# Nanobody variants against a Nocardioides DUF7674 protein

Our target was the DUF7674 domain-containing protein from Nocardioides.

Target sequence: MTVEADLTNRLVSEASELKLLLDAHLEDQEGEILPYLFMGDVASWLDEQSRKQPERASAIARWLEGEFAEGDFDVRNLIDVGIVEMLPALPDGAPVLDLLGPELRARAEVAGLMS

Starting nanobody, numbered sequentially rather than by an antibody scheme: EVQLVESGGGVVQPGGSLRLSCAASGFTFKYANLYWYRQAAGIERELIASINYKGRTRYVDSVKGRFTISRDNSENTMYLQMNSLRAEDTGLYYCAAANMSNRYDPSRDGGYYWGQGTLVTVSS

The predicted pose of the binder on its target:
């Protein structure tokens, strides 16, 4: 199992709400996990939850911050490119961008989401 | 075989408009993040606009409000509409693509595809 597939599975374990998204992804992709494509769906979900269930969204954002901080290049890139780069820019992204911890916020700034 | 082919470059006066196209083949276009870069003489290529596979766009400040990136997934083509052109917009314009349906890092070796560039000259 690749590092990317492992992170995907651990994220779904941390946020069981994502199981339906993963099931839909697997159906669309003929049973295969395509981690960068799936993480785009996670980004959309996190954006939505930042408005509907901000405490829950904050918990998942903190989990992602921890994984990013301690992860190797592959983990960091999957979170950065797959999730952070796929988030909405300001002004629409304000709720979800406000939840990002310091390292992920720095990635959002590099991606041009804060300007 | 992956191919990205830019077209639509040319010579235009300041204040004029051009529309660039990037025709793509050899990968799943609808799952690609797409980019326009430009390179002025003697300078590194710079990212100027992007559109991800979910349709969200980003622009650098120097082109914001003047350039519009778009994509047509049915024609496997990305566009850059350039209005209010300035002399500093002169350069080679490249399209680039990162295939997000791969299970490996699209920013590592083999993750990005590049076109050959189309020249835009803004001159009075």
């Amino acid at each position: 199992m690749t590092v990317e597939a492992d992170l995907t599975n651990r994220l779904v374990s941390e946020a069981s709400e994502l199981k339906l998204l993963l099931d839909a992804h697997l159906e669309d992709q003929e049973g295969e996990i395509l981690p960068y494509l799936f993480m785009g769906d996670v980004a959309s979900w996190l954006d939505e939850q930042s408005r509907k269930q901000p405490e829950r969204a904050s918990a998942i954002a903190r989990w992602l911050e921890g994984e990013f901080a301690e992860g190797d290049f592959d983990v960091r890139n999957l979170i950065d490119v797959g999730i952070v780069e796929m988030l909405p820019a300001l002004p629409d992204g304000a709720p979800v961008l406000d939840l990002l911890g310091p390292e992920l916020r720095a990635r959002a700034e590099v991606a041009g989401l804060m300007s | 075989e992956v191919q990205l082919v830019e077209s639509g470059g040319g010579v235009v006066q300041p204040g004029g408009s051009l529309r660039l196209s990037c025709a793509a083949s050899g990968f799943t276009f609808k799952y690609a993040n797409l980019y326009w870069y430009r390179q002025a003489a003697g300078i590194e290529r710079e990212l100027i606009a992007s559109i991800n596979y979910k349709g969200r766009t980003r622009y650098v400040d120097s082109v914001k409000g003047r350039f519009t990136i778009s994509r047509d997934n049915s024609e496997n083509t990305m566009y850059l509409q350039m209005n209010s052109l300035r002399a500093e917009d002169t350069g080679l314009y490249y399209c680039a693509a990162a295939n997000m349906s791969n299970r490996y890092d699209p920013s590592r070796d083999g993750g990005y595809y590049w076109g050959q560039g189309t020249l835009v000259t803004v001159s009075s």

All the structures and binding effects described here were predicted by computer, and none was measured in a laboratory.

## 1. Tyr53→His/Arg58→Asp

We began with Tyr53→His/Arg58→Asp, both in the binder's CDR2, and computed binding went down. In the parent sequence, Tyr53 lay against target Leu37 and Met86 and hydrogen-bonded to the Leu37 backbone. Binder Arg58 bonded to the backbone of target Glu85 and Leu87 and rested on Leu113.

The variant could not be placed reliably on the target. Histidine offers less hydrophobic surface, and aspartate cannot donate hydrogen bonds as arginine does, so either could have been responsible.

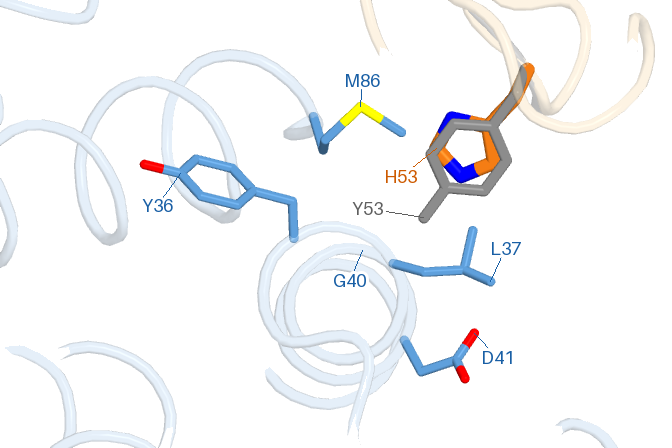
Tyr53→His overlaid on the parent pose, with the old side chain gray, the new one orange, and target residues including Leu37 and Met86 blue. Only one of the repeated predictions is pictured each time, with dashes for its possible hydrogen bonds; the text follows the consensus of the predictions, so the two can differ.

## 2. Tyr53→Lys

Tyr53→Lys, on its own, made a poorer predicted binder than the parent sequence. With no dependable pose for the variant, we could reason only from what was removed. A flexible, charged lysine was probably a weak substitute for an aromatic ring against the target's hydrophobic Leu37 and Met86, even with acidic Asp41 nearby.

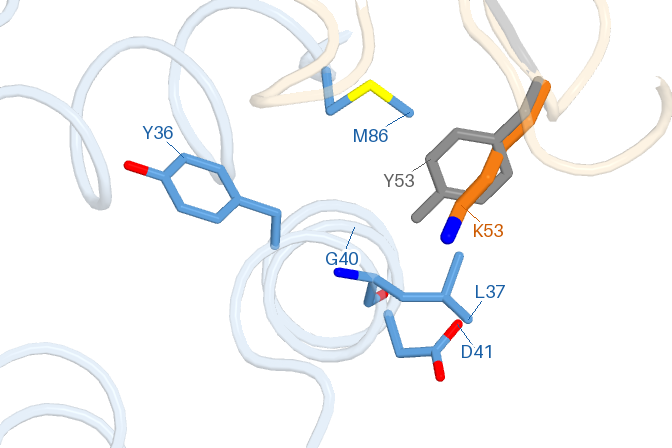
Tyr53→Lys overlaid on the parent pose, near target Leu37, Asp41 and Met86.

## 3. Tyr31→Trp/Arg108→Asn

The pair Tyr31→Trp/Arg108→Asn was computed to be unfavorable. Binder Tyr31, in CDR1, had leaned on target Leu37, whereas Arg108, in CDR3, had no lasting partner. The variant's position on the target was uncertain. The larger tryptophan may have fitted badly against Leu37, but losing a positive charge near this acidic target could also have mattered.

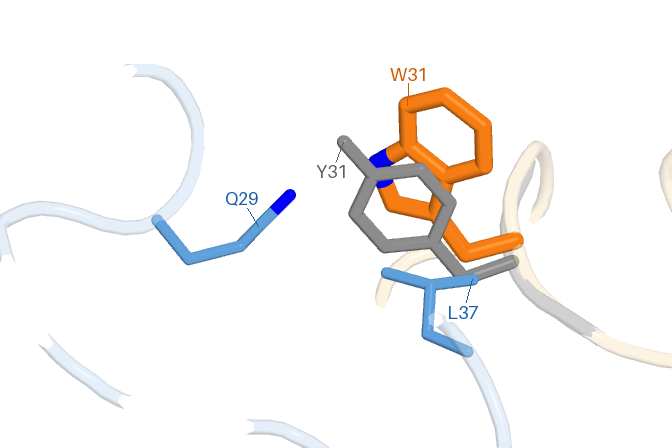
Tyr31→Trp superimposed on the parent pose, beside target Gln29 and Leu37.

## 4. Arg108→Lys

With Arg108→Lys, computed binding stayed about the same. The binder's new lysine formed a salt bridge with target Asp74, where arginine had made no consistent contact. Why did that earn nothing? Perhaps the attraction only just repaid the cost of shedding water and restraining a flexible side chain. The replacement was not kept.

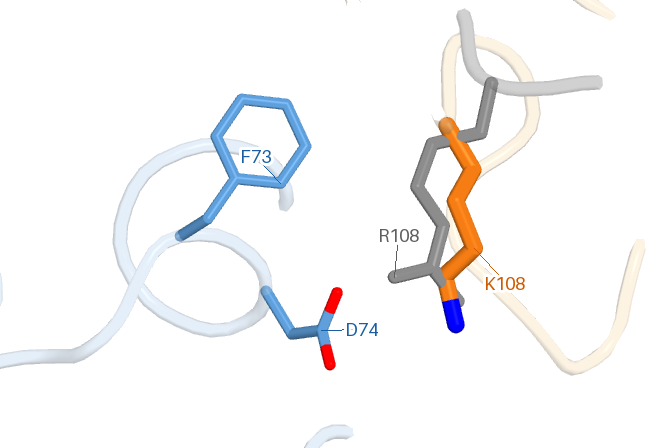
Arg108→Lys with target Phe73 and Asp74.

## 5. Tyr31→Trp/Lys54→His

Computed binding fell with Tyr31→Trp/Lys54→His. In the parent sequence, Tyr31 met target Leu37, while Lys54 in CDR2 lay along target Gly40 and Met86 and formed a salt bridge with Asp41. No reliable arrangement emerged for the variant. Histidine, shorter and mostly uncharged, would probably weaken that bridge, although the accompanying tryptophan kept us from assigning the loss to either replacement.

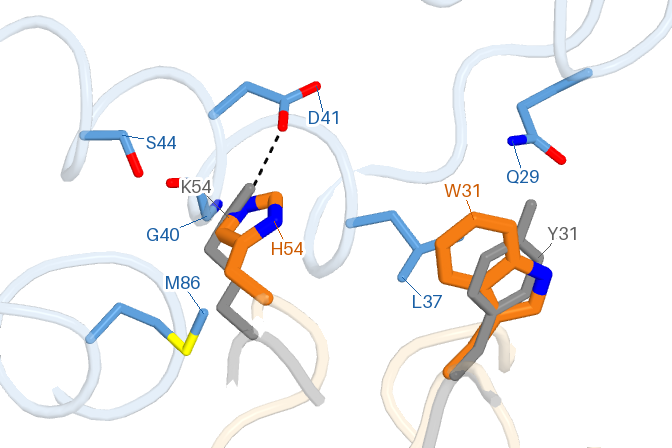
Tyr31→Trp/Lys54→His with target residues including Leu37, Asp41 and Met86.

## 6. Tyr53→Asp/Ser101→Met

Next came Tyr53→Asp/Ser101→Met, a poorer predicted binder. Ser101, in the binder's CDR3, had only grazed target Leu34, so the contacts chiefly at stake were those of Tyr53 with target Leu37 and Met86. The new complex was too uncertain to read. Trading the ring for a negative charge near target Asp41 was a plausible cause, though the methionine's share remained unknown.

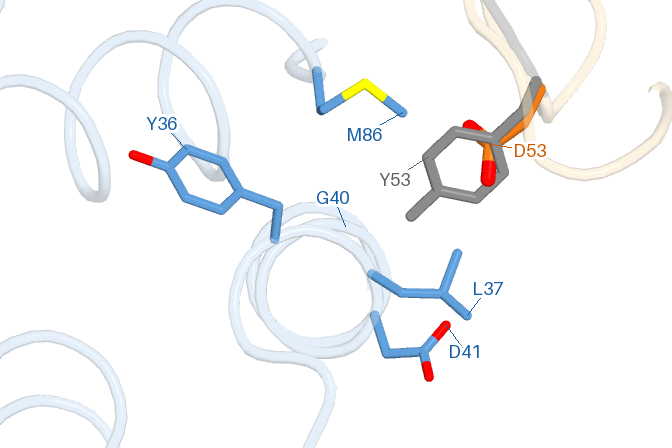
Tyr53→Asp set onto the parent pose, near target Leu37, Asp41 and Met86.

## 7. Lys54→Glu/Met100→Thr

Lys54→Glu/Met100→Thr sent computed binding down. Binder Lys54 had paired with target Asp41. Met100, in CDR3, had nestled against target Tyr36 and Val81, with its backbone hydrogen-bonded to that of Leu37.

The variant found no convincing placement, and both replacements were suspects. Glutamate could turn attraction to Asp41 into repulsion, while the short, polar threonine might not cover the surface that methionine reached.

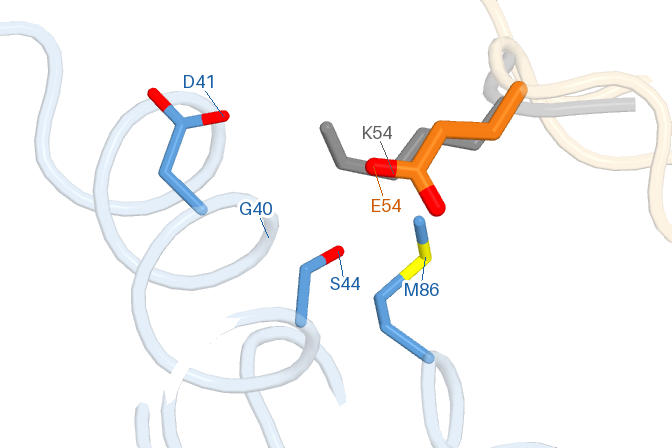
Lys54→Glu overlaid on the parent pose, with target Gly40, Asp41, Ser44 and Met86.

## 8. Met100→Ile

The single replacement Met100→Ile was computed to be unfavorable. Isoleucine kept this binder position hydrophobic, yet the variant had no trustworthy pose. That suggested shape mattered against target Tyr36 and Val81. Methionine is long and flexible, whereas isoleucine branches next to the backbone and may have lacked the reach or disturbed the loop.

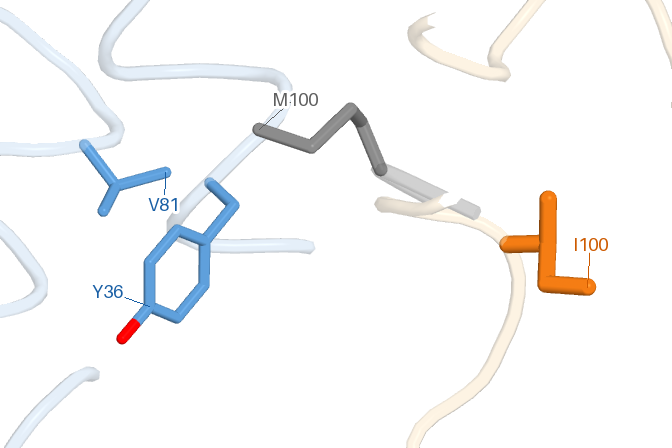
Met100→Ile superimposed on the parent pose, beside target Tyr36 and Val81.

## 9. Arg56→Asn/Ser101→Asn

Arg56→Asn/Ser101→Asn left computed binding essentially unchanged. In CDR2, Arg56 had rested on target Pro88, and its replacement merely brushed Met86. In CDR3, Asn101 skimmed target Gln29, Leu34 and Leu37, where serine had grazed only Leu34. Neither original side chain seemed essential, unless opposing effects had cancelled. The starting nanobody remained the parent sequence.

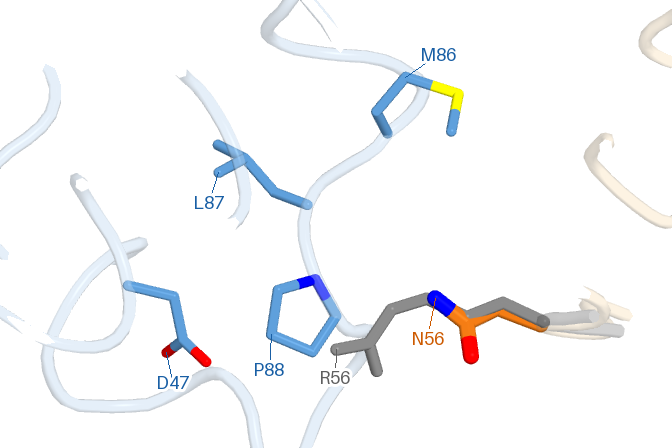
Arg56→Asn with target Asp47, Met86, Leu87 and Pro88.

## 10. Arg56→Ala/Asp105→Ile

With Arg56→Ala/Asp105→Ile, computed binding went up sharply. Binder Ala56 gave up the contact with target Pro88. In CDR3, Asp105 had lacked a stable partner, but Ile105 settled against target Tyr36. Elsewhere, framework Leu47 met target Ala111 and framework Lys64 hydrogen-bonded to the backbone of target Ser115, while binder Lys54 lost touch with target Gly40.

Exchanging a negative charge for a hydrophobic group beside an aromatic ring was an appealing explanation, although the alanine may also have helped the binder resettle. Both replacements entered the parent sequence.

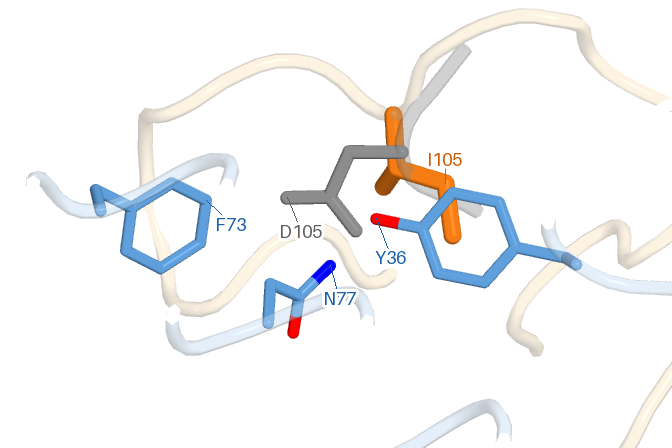
Asp105→Ile with target Tyr36, Phe73 and Asn77.

## 11. Asn33→Arg/Asn52→Trp

Built on that new parent sequence, Asn33→Arg/Asn52→Trp was a far poorer predicted binder. Both asparagines had hydrogen-bonded to target Glu85, Asn33 from CDR1 to its side chain and Asn52 from CDR2 to its backbone. Asn52 had also contacted target Met86.

The variant could not be positioned with confidence. Arginine might seem a natural partner for glutamate, but these much larger side chains probably crowded a closely fitted site. Their separate effects were unresolved.

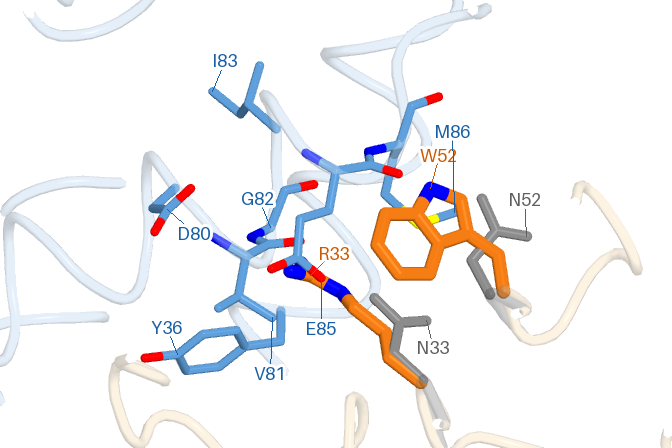
Asn33→Arg/Asn52→Trp overlaid on the parent pose, with target residues including Val81, Glu85 and Met86.

## 12. Met100→Val/Asn102→Trp

Met100→Val/Asn102→Trp, both in CDR3, was computed to be strongly unfavorable. Binder Met100 had still engaged target Tyr36, Val81 and the Leu37 backbone, while Asn102 had only glancing contact with target Pro35 and Tyr36. The variant's binding geometry was unsettled. Valine is short and branched, as isoleucine is, and may have fitted poorly for the same reason, but the bulky tryptophan could have contributed too.

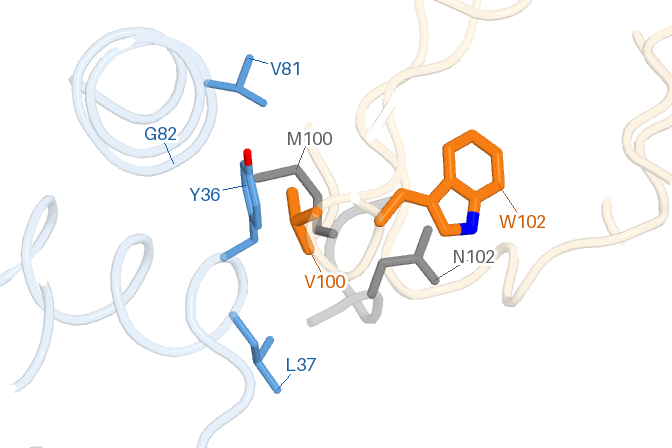
Met100→Val/Asn102→Trp with target Tyr36, Leu37, Val81 and Gly82.

## 13. Pro106→Ser

Pro106→Ser gave a better predicted binder. Both residues at this CDR3 position only brushed target Phe73, so local contacts did not explain the gain. Farther away, the backbone of binder Tyr59 acquired a hydrogen bond to target Ser115. Releasing proline's backbone constraint may have let the nanobody sit a little differently. Ser106 was carried forward.

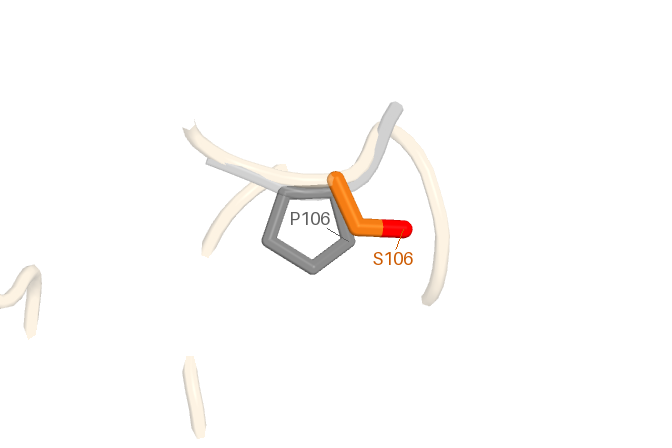
Pro106→Ser, with no target residue near enough to be drawn.

## 14. Arg58→Gly/Tyr112→Arg

For Arg58→Gly/Tyr112→Arg, computed binding went up by a large margin. Binder Arg58 had hydrogen-bonded to the backbone of target Glu85 and Leu87 and lain against Gly112 and Leu113. Glycine made only faint contact with target Ala111, Gly112 and Leu113. In the binder's CDR3, Tyr112 had no regular partner, whereas Arg112 hydrogen-bonded to target Asn77 and formed a salt bridge with Glu85.

Hydrogen bonds to the target's backbone also appeared, from binder Asn33 to Val81, from binder Ser50 to Ala111, and from the backbone of binder Tyr59 to Gly112. Glycine may have allowed a closer approach while the new arginine supplied a complementary charge. Neither was tested alone, and both joined the parent sequence.

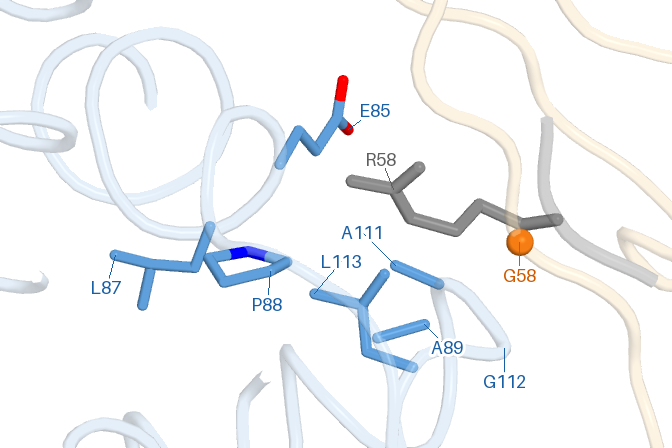
Arg58→Gly with target residues including Glu85, Leu87, Gly112 and Leu113.

## 15. Asn33→Asp

Asn33→Asp drove computed binding steeply down. Binder Asn33 had hydrogen-bonded to target Glu85 and the Val81 backbone, and the variant yielded no credible pose. Because aspartate is nearly the same size, crowding was an unlikely cause. More probably, the site needed the amide's hydrogen-bond donor and could not tolerate a negative charge facing Glu85.

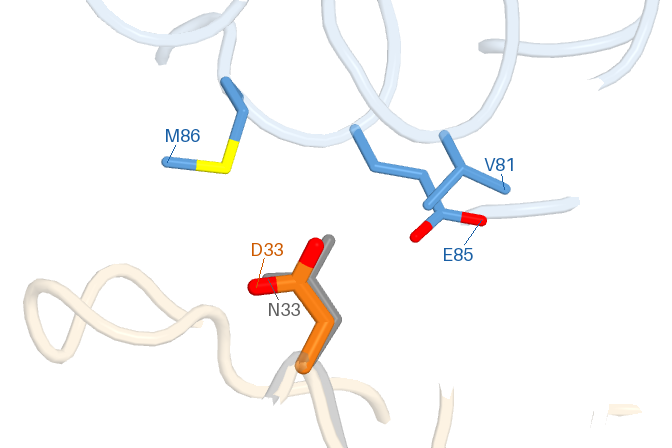
Asn33→Asp set onto the parent pose, beside target Val81, Glu85 and Met86.

## 16. Ile105→Ser

Ile105→Ser was computed to be unfavorable. The binder's serine gained a hydrogen bond to target Asn77 but gave up isoleucine's contact with Tyr36. Covering that aromatic surface was apparently worth more than the polar bond, which supported a role for Ile105 in the earlier paired gain. The parent sequence kept its isoleucine.

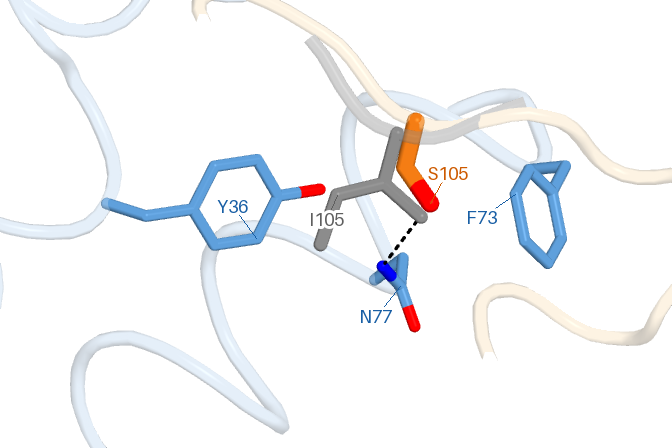
Ile105→Ser with target Tyr36, Phe73 and Asn77.

## What this target wants from a binder

The best design was variant 14, a far better predicted binder than the start, with a confidently modelled interface. Altogether it carried Arg56→Ala/Arg58→Gly/Asp105→Ile/Pro106→Ser/Tyr112→Arg.

Its sequence: EVQLVESGGGVVQPGGSLRLSCAASGFTFKYANLYWYRQAAGIERELIASINYKGATGYVDSVKGRFTISRDNSENTMYLQMNSLRAEDTGLYYCAAANMSNRYISSRDGGRYWGQGTLVTVSS

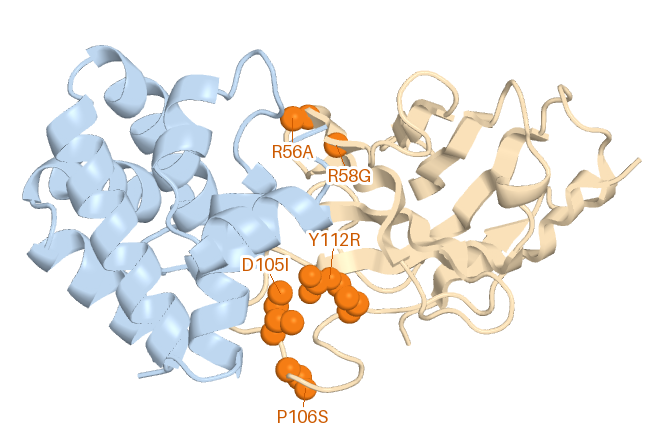
The whole final complex, with the target pale blue, the binder pale orange, and side chains that differ from the start shown as orange spheres.

First, the predictions favored hydrophobic cover for target Tyr36, Leu37, Val81 and Met86. On the binder, that meant an aromatic Tyr53, a long, unbranched Met100 and a nonpolar Ile105, each supported by a single replacement. Tyr31 contacted the same surface, though it was changed only in pairs.

Second, they favored hydrogen-bond donors and well-placed positive charges opposite the target's acidic residues. Binder Asn33, Tyr35, Asn52 and Arg112 surrounded target Glu85, while binder Lys54 and Arg103 paired with target Asp41 and Glu32, respectively.

Third, they favored designs with small residues at binder positions 56 and 58 and serine at 106. These accompanied new contacts from CDR2 and the framework to the target's tail, from Ala111 to Ser115, although only the serine was tested alone.

What should a designer avoid? The predictions argued against losing the ring at binder position 53, branching next to the backbone at 100, a negative charge at 33, and bulky residues at 33 and 52 together. They also cautioned against trusting a new polar contact for its own sake, since neither the Lys108 salt bridge nor the Ser105 hydrogen bond brought better computed binding.